# Reading a nanobody interface on a winged helix domain

The surface this nanobody covers is mostly beta strand and adjoining loops, with a small piece of helix at one edge. It belongs to a winged helix-turn-helix domain-containing protein from Alphaproteobacteria, and it mixes small side chains with charged ones.

Target sequence: MALIEEVMFRRLDVRLAQWLLERAEAEGSHLRVTHQQIAHELGSAREVVSRQLKDFERRGWLALGRGAVDIAKPEALRTFLHTESR

Starting nanobody: QVQLQESGGGLVQPGGSLRLSCTASESISSLFRVGWYRQISGKERELVARIFIRNGVTDYSDSVKGRFTITRDNTKNTVYLQMNSLKRGDTAVYYCNALLTSDESDENIWGQGTQVTVSS

In silico complex, binder last:
């Protein structure tokens, strides 16, 4: 219960960064995934996930393509996690 | 149907420079990303540098950071790899790669490769 509640209350940007990095360890940095699929995994709405992904793209950390998310700068996402998840 | 034509390879002394070109048969603005890979003899093909076309983000392997620069010229449908401070360990066949994405799948397109030899 406490772990689930802690995960549910973490900021979406932190949870999204974590999810992307974990998925990339299994599949490589180019992910065939839709924003809806990510939203389902994170318990969020597609539009909220889309907005956050576009913010990460604007920062230059990833690129968005049709049916794809490519993690251009995985170390930037890792640094973000360490800085923001304290 | 997109085709990639590489050029600019050759023989150069250590410390020298070369510029590789990769010209696409169609507008590069339709591509998701373009990159340079190399195959050092006896090793697997490895990423050297890539550029994501929509946002212009670049990424480099650690072995070439600070020495190589990837750029693009949309008017010539060409992506360049400027290679400075070349080392004997940079000797390889260099390949251009383009990635197109669609809702269903990806398409990887490869050039024929161009030899770069760093030797005195």
């Amino acid at each position: 219960m406490a772990l689930i509640e802690e995960v549910m209350f973490r900021r979406l940007d932190v949870r999204l960064a974590q999810w992307l990095l974990e998925r990339a360890e299994a599949e490589g940095s180019h992910l065939r995934v839709t924003h809806q699929q990510i939203a389902h995994e994170l318990g969020s709405a597609r539009e909220v996930v889309s907005r956050q992904l576009k913010d990460f793209e604007r920062r230059g950390w990833l690129a968005l393509g049709r049916g794809a998310v490519d993690i251009a700068k995985p170390e930037a996402l890792r640094t973000f996690l360490h800085t923001e998840s304290r | 149907q997109v085709q990639l034509q590489e050029s600019g390879g050759g023989l150069v002394q250590p410390g020298g420079s070369l510029r590789l070109s990769c010209t696409a048969s169609e507008s590069i603005s339709s591509l998701f990303r373009v990159g340079w890979y190399r195959q050092i003899s006896g090793k697997e093909r490895e990423l050297v540098a890539r550029i994501f076309i929509r946002n212009g983000v670049t990424d480099y392997s650690d072995s070439v950071k600070g020495r190589f620069t990837i750029t693009r010229d949309n008017t010539k449908n060409t992506v360049y790899l400027q290679m400075n401070s070349l080392k004997r360990g940079d000797t390889a066949v260099y390949y251009c790669n383009a990635l197109l994405t669609s809702d269903e799948s990806d398409e990887n397109i490869w050039g024929q490769g161009t030899q770069v030899t760093v030797s005195s």

Residues are numbered sequentially along each chain, without an antibody numbering scheme. Every structure and effect described here comes from a computer model's assessment of the interface, and none is measured. Each mutant is made from the best design so far and compared with it.

## F32Y

The binder's F32, in CDR1, rests against target residues H30, A63, L64, G65 and D70. What happens when F32Y adds a hydroxyl to its ring?

Predicted affinity is much lower, and the model finds no reliable way to dock the mutant. The ring probably sits too snugly to accommodate an extra polar group. F32 stays.

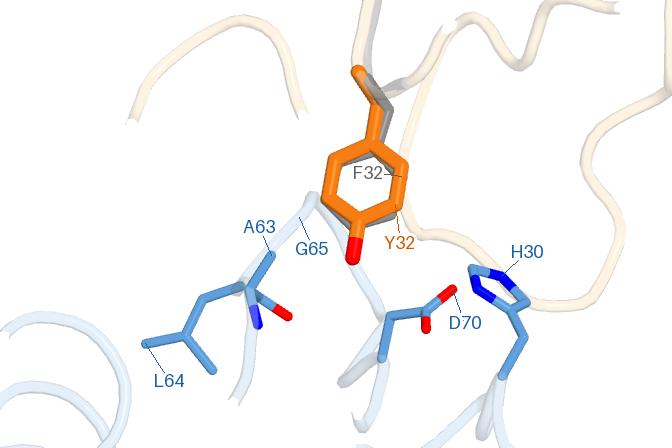
F32Y overlaid on the earlier design's pose, with the old side chain gray, the new one orange, and target H30, A63, L64, G65 and D70 blue. Here and below, any dashes link polar atoms that lie close in one sampled model; some don't hold up in repeat predictions, and the text doesn't count them.

## R54G

In CDR2, the binder's R54 forms a salt bridge with E57 on the target's helix. How does the complex respond to R54G, which removes the side chain?

The swap is predicted to destabilize it severely, leaving the binder's placement uncertain. Losing the charge pair is a likely cause, though glycine may also loosen the loop. R54 is kept.

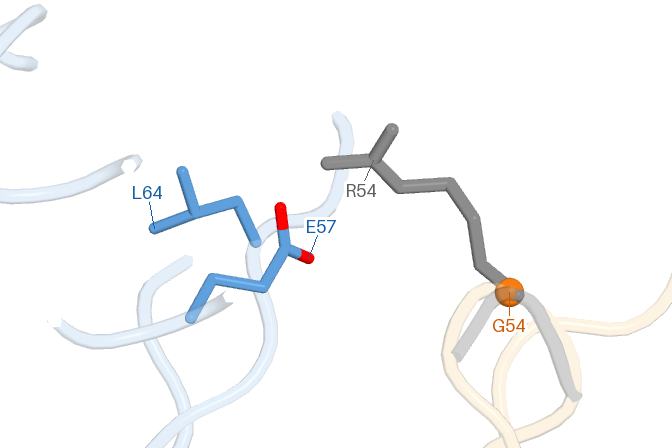
R54G overlaid on the earlier design's pose, with target E57 and L64.

## D59A

The binder's D59, also in CDR2, only grazes target A72 and K73. What does trimming it with D59A do?

Predicted affinity is higher, and D59A is carried forward. The alanine just brushes A72, while two hydrogen bonds disappear: binder N55 to the backbone of target L62, and the backbone of binder T58 to target K73. These contacts do not explain the gain.

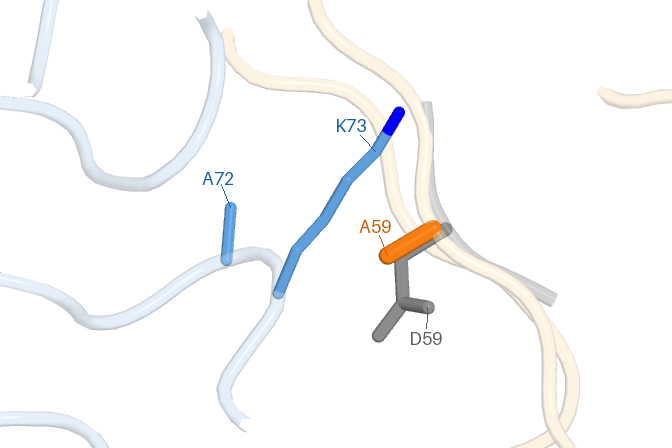
D59A beside target A72 and K73.

## D106T

In CDR3, the binder's D106 lies against target H30 and R32, hydrogen-bonding to the first and forming a salt bridge with the second. D106T trades its charge for a hydroxyl and a methyl. Which side chain suits this spot?

The threonine is predicted to stabilize the complex, so it joins the best design so far. It hydrogen-bonds to both target residues and still leans on H30. Nearby, binder T101 now packs against target R66, and the backbone of binder S105 bonds to target R32. A better-seated loop may more than repay the lost salt bridge.

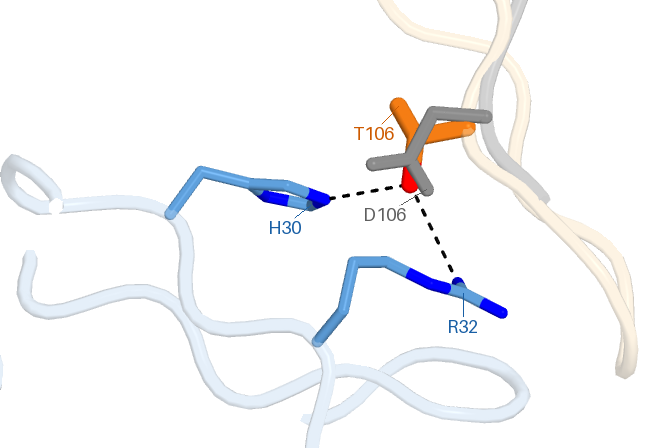
D106T with target H30 and R32.

## F32N

The binder's F32 still covers target H30, A63, L64, G65 and D70. How does a smaller, polar side chain fare there in F32N?

Predicted affinity falls sharply, with no dependable arrangement of the two chains, and the swap is dropped. Together with the tyrosine result, this suggests that the site needs a nonpolar side chain of about phenylalanine's size.

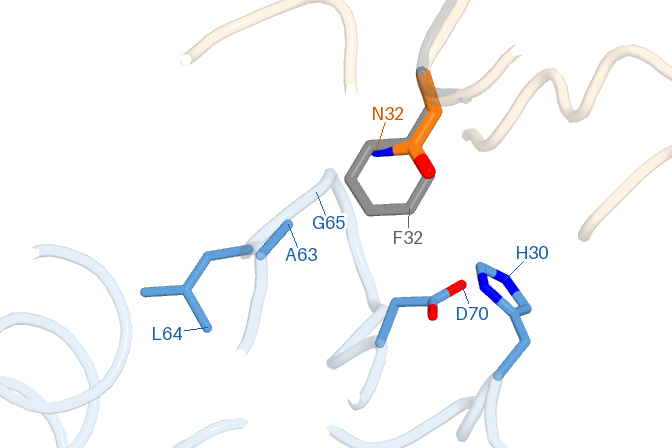
F32N overlaid on the earlier design's pose, with target H30, A63, L64, G65 and D70.

## S102T

The binder's S102, in CDR3, hydrogen-bonds to target R32 through its backbone. Does the methyl added by S102T matter?

Predicted affinity is essentially unchanged, and serine stays. Threonine makes the same bond, as one might expect when the contact belongs to the main chain.

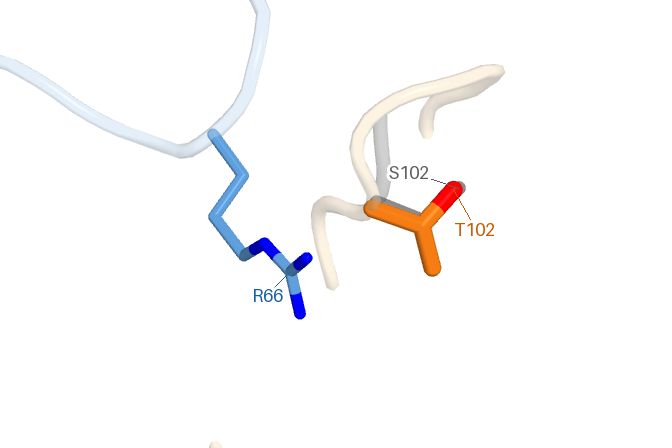
S102T near target R66.

## T58A and L100I

The binder's T58, in CDR2, now has only a glancing contact with target K73, and its L100, in CDR3, has no consistent target contact. What follows from making T58A and L100I together?

The pair is predicted to stabilize the complex, and both swaps are kept. A58 still grazes K73, and I100 finds no lasting partner. However, binder R50 gains hydrogen bonds to the backbone of target I71 and A72. The benefit may be indirect, and it cannot be assigned to either swap alone.

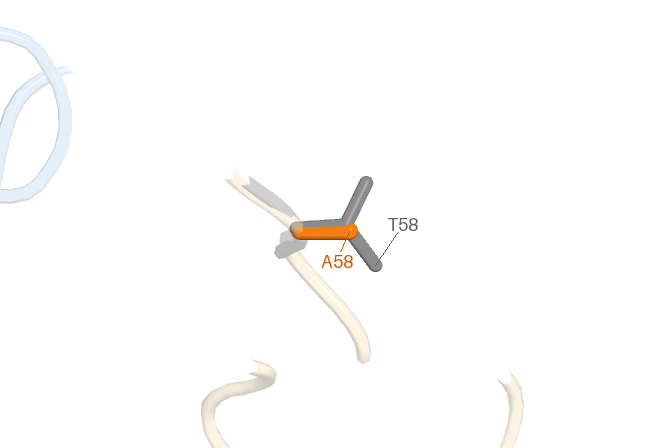
T58A, with no target residue close enough to be drawn.

## R50Y

The binder's R50, in CDR2, hydrogen-bonds to target S29 and to the backbone of target I71 and A72. What changes when R50Y puts a ring in its place?

Predicted affinity is lower, so arginine remains. Tyrosine only skims target S29, D70, I71 and A72. Arginine's long reach and multiple hydrogen-bond donors probably suit these scattered partners better than a rigid ring with one hydroxyl.

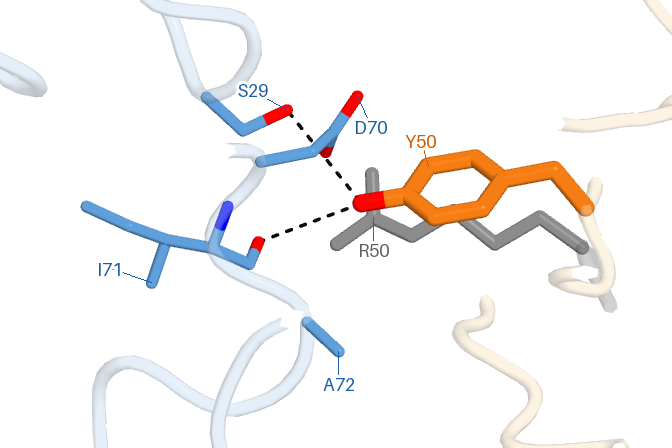
R50Y with target S29, D70, I71 and A72.

## S105T

The backbone of binder S105, in CDR3, hydrogen-bonds to target R32. What is the effect of a branched side chain, as in S105T?

The complex is predicted to be about as stable as before, and the swap is not adopted. T105 keeps the bond, and binder E104 adds its own backbone bond to target R32. An extra contact need not bring a predicted gain.

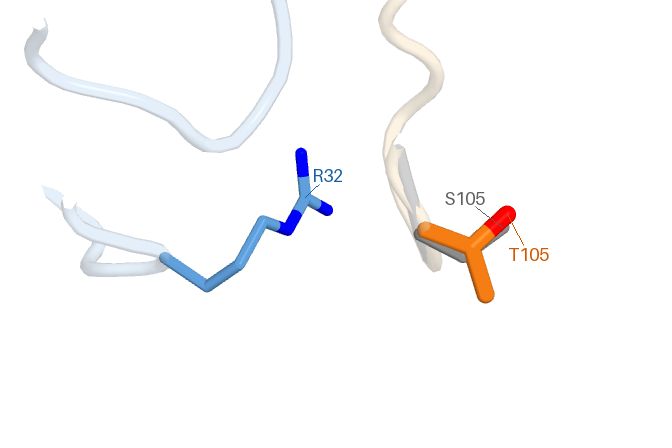
S105T beside target R32.

## S105Q

S105Q puts a longer, amide-tipped side chain at the same binder position, where serine's backbone bonds to target R32. Does length make a difference?

Predicted affinity holds level, and S105 stays. Glutamine loses the bond and makes only faint contact with R32. That bond seems dispensable, perhaps because neighboring binder residues also hold this arginine.

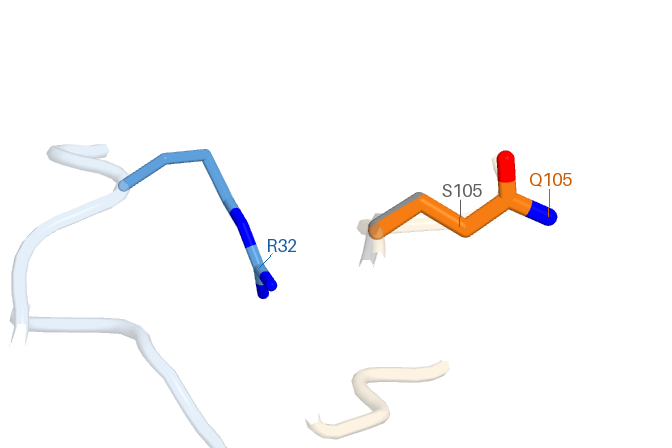
S105Q beside target R32.

## F32N and D103E

This mutant combines F32N with D103E. The binder's F32 covers target H30, A63, L64, G65 and D70, while its D103 makes a backbone bond to target R32 and a salt bridge with target R66. How does the combination behave?

It is predicted to destabilize the complex greatly, and no trustworthy pose emerges. Neither swap is kept. F32N causes a large predicted loss by itself, so all we learn about the longer acid is that it does not make up for that loss.

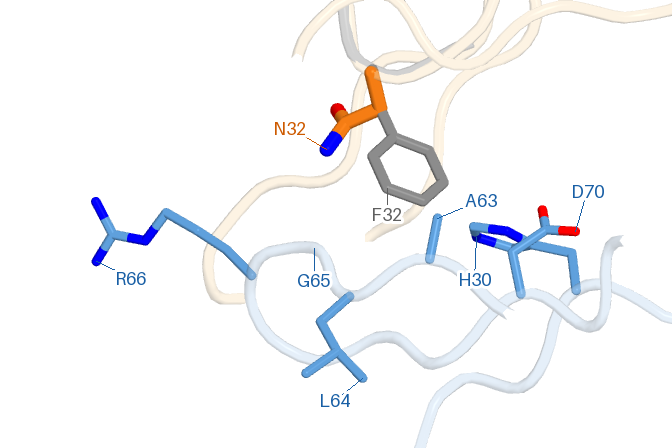
F32N overlaid on the earlier design's pose, with target H30, A63, L64, G65, R66 and D70.

## V57T and T101N

The binder's V57, in CDR2, sits against target G60. Its T101, in CDR3, packs against target R66 and bonds to that residue's backbone. What comes of the more polar pair V57T and T101N?

Predicted affinity is lower, and both are set aside. T57 still meets G60. N101 keeps the backbone bond, leans on target H30 and hydrogen-bonds to target H30 and R32. Binder A59 and D103 gain packing against target K73 and R66, respectively.

Meanwhile, binder T106 loses its bonds to target H30 and R32, and binder S105 loses its bond to R32. The asparagine may be competing with its neighbors, but the two swaps' effects cannot be separated.

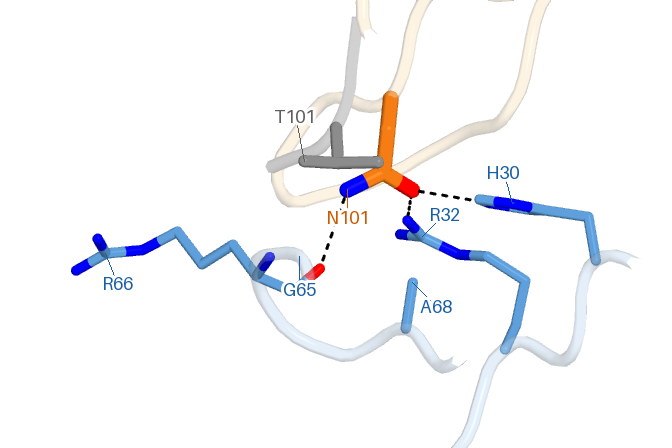
T101N with target H30, R32, G65, R66 and A68.

## R33S and F52I

Two binder residues meet target D70: R33, in CDR1, forms a salt bridge with it, and F52, in CDR2, lies across it and target A63 and A72. What happens with R33S and F52I together?

Predicted affinity drops steeply, and the model cannot place the binder with confidence. Both swaps are discarded. The mutant gives up a charge pair and a flat ring at once, and either loss could be responsible.

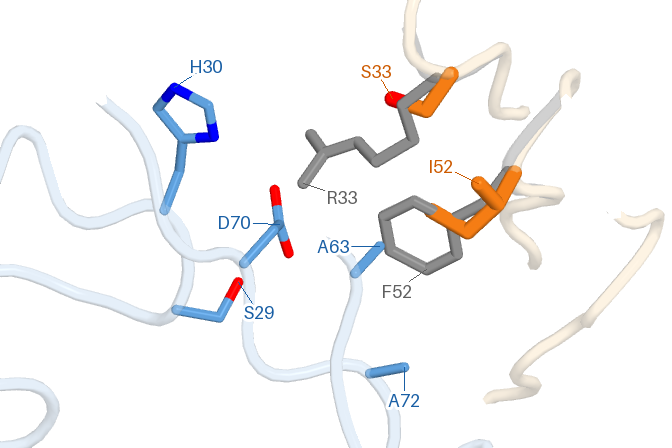
F52I and R33S overlaid on the earlier design's pose, with target S29, H30, A63, D70 and A72.

## F52S

F52S changes only the binder ring that covers target A63, D70 and A72. How does serine do there, with binder R33 in place?

A large destabilization is predicted, again without a credible pose, so F52 stays. Serine is probably too small to cover the two alanines, which suggests that this packing matters in its own right.

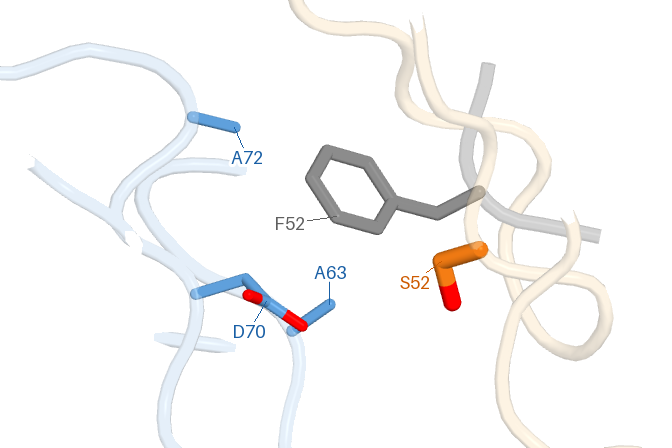
F52S with target A63, D70 and A72.

## V57W

The binder's V57 rests on target G60, which has no side chain. What does the much larger indole of V57W do here?

Predicted affinity is lower, and valine is retained. Tryptophan packs against the same glycine and gains no other partner. Its bulk may be awkward to fit, though the contacts show no clear cause.

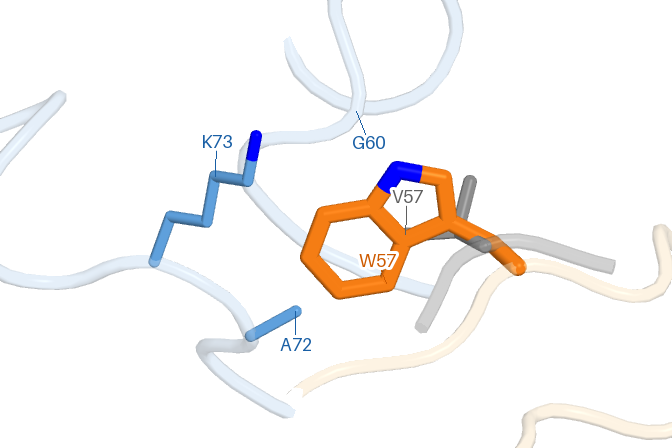
V57W with target G60, A72 and K73.

## F52Y

F52Y adds a hydroxyl to the binder ring lying over target A63, D70 and A72. How does this position respond?

Predicted affinity stays about the same, and the swap is not taken up. Tyrosine preserves the packing and hydrogen-bonds to D70, while binder R50 loses its bonds to the backbone of target I71 and A72. Gain and loss may cancel. Unlike binder position 32, this site appears to have room for a hydroxyl.

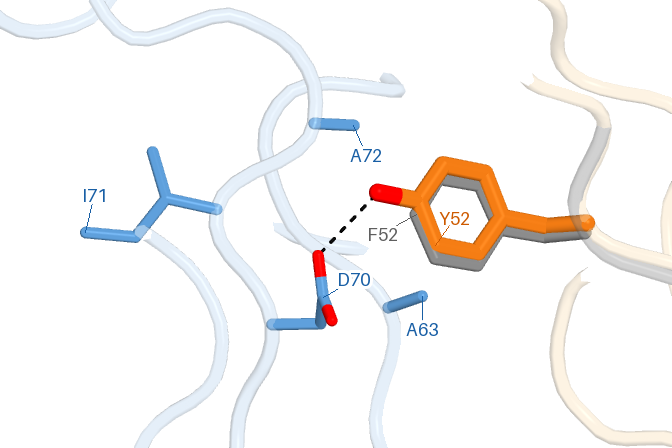
F52Y with target A63, D70, I71 and A72.

## S102H

S102H places an imidazole ring where the binder's serine makes a backbone bond to target R32. Does the larger side chain change anything?

The complex is predicted to be neither more nor less stable, and serine remains. Histidine keeps the bond, and binder T101 gains packing against target G65. As with threonine, the main chain seems to do the work.

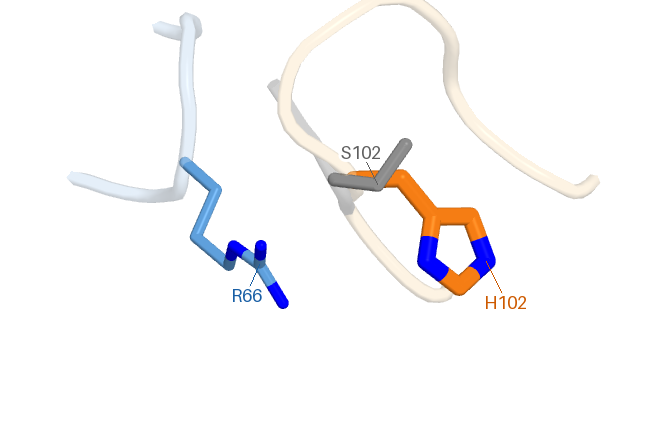
S102H near target R66.

## What this target wants from a binder

The best design overall carries T58A, D59A, L100I and D106T, and its predicted affinity is much higher than that of the starting nanobody.

Final nanobody: QVQLQESGGGLVQPGGSLRLSCTASESISSLFRVGWYRQISGKERELVARIFIRNGVAAYSDSVKGRFTITRDNTKNTVYLQMNSLKRGDTAVYYCNALITSDESTENIWGQGTQVTVSS

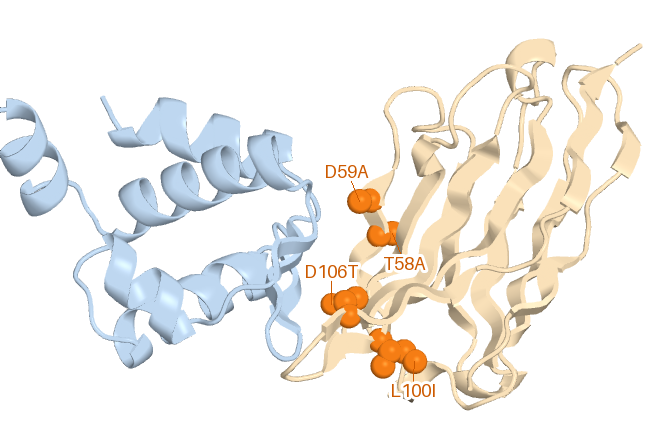
The final complex, with the target pale blue, the binder pale orange, and side chains that differ from the start as orange spheres.

The predictions favor two binder rings lying on the target's strands. Position 32 wants phenylalanine, over target H30, A63 to G65 and D70. Position 52 accepts phenylalanine or tyrosine, over target A63, D70 and A72.

Around these rings, the predictions favor binder arginines: R54 paired with target E57, and R50 reaching target S29 and the backbone of I71 and A72. Binder R33 pairs with target D70 and is sensible to keep, although it is never changed alone.

In CDR3, threonine is preferred to aspartate at binder position 106, where it bonds to target H30 and R32. Binder T101 and D103 hold target R66, though their individual worth is unresolved. Binder positions 102 and 105 tolerate the swaps tried. At the margin, alanine is favored at binder position 59, as is the pairing of A58 with I100.

The changes to avoid, by these predictions, are a polar group at binder position 32, loss of the ring at 52, replacement of the arginines at 50 and 54, tryptophan at 57, and V57T combined with T101N.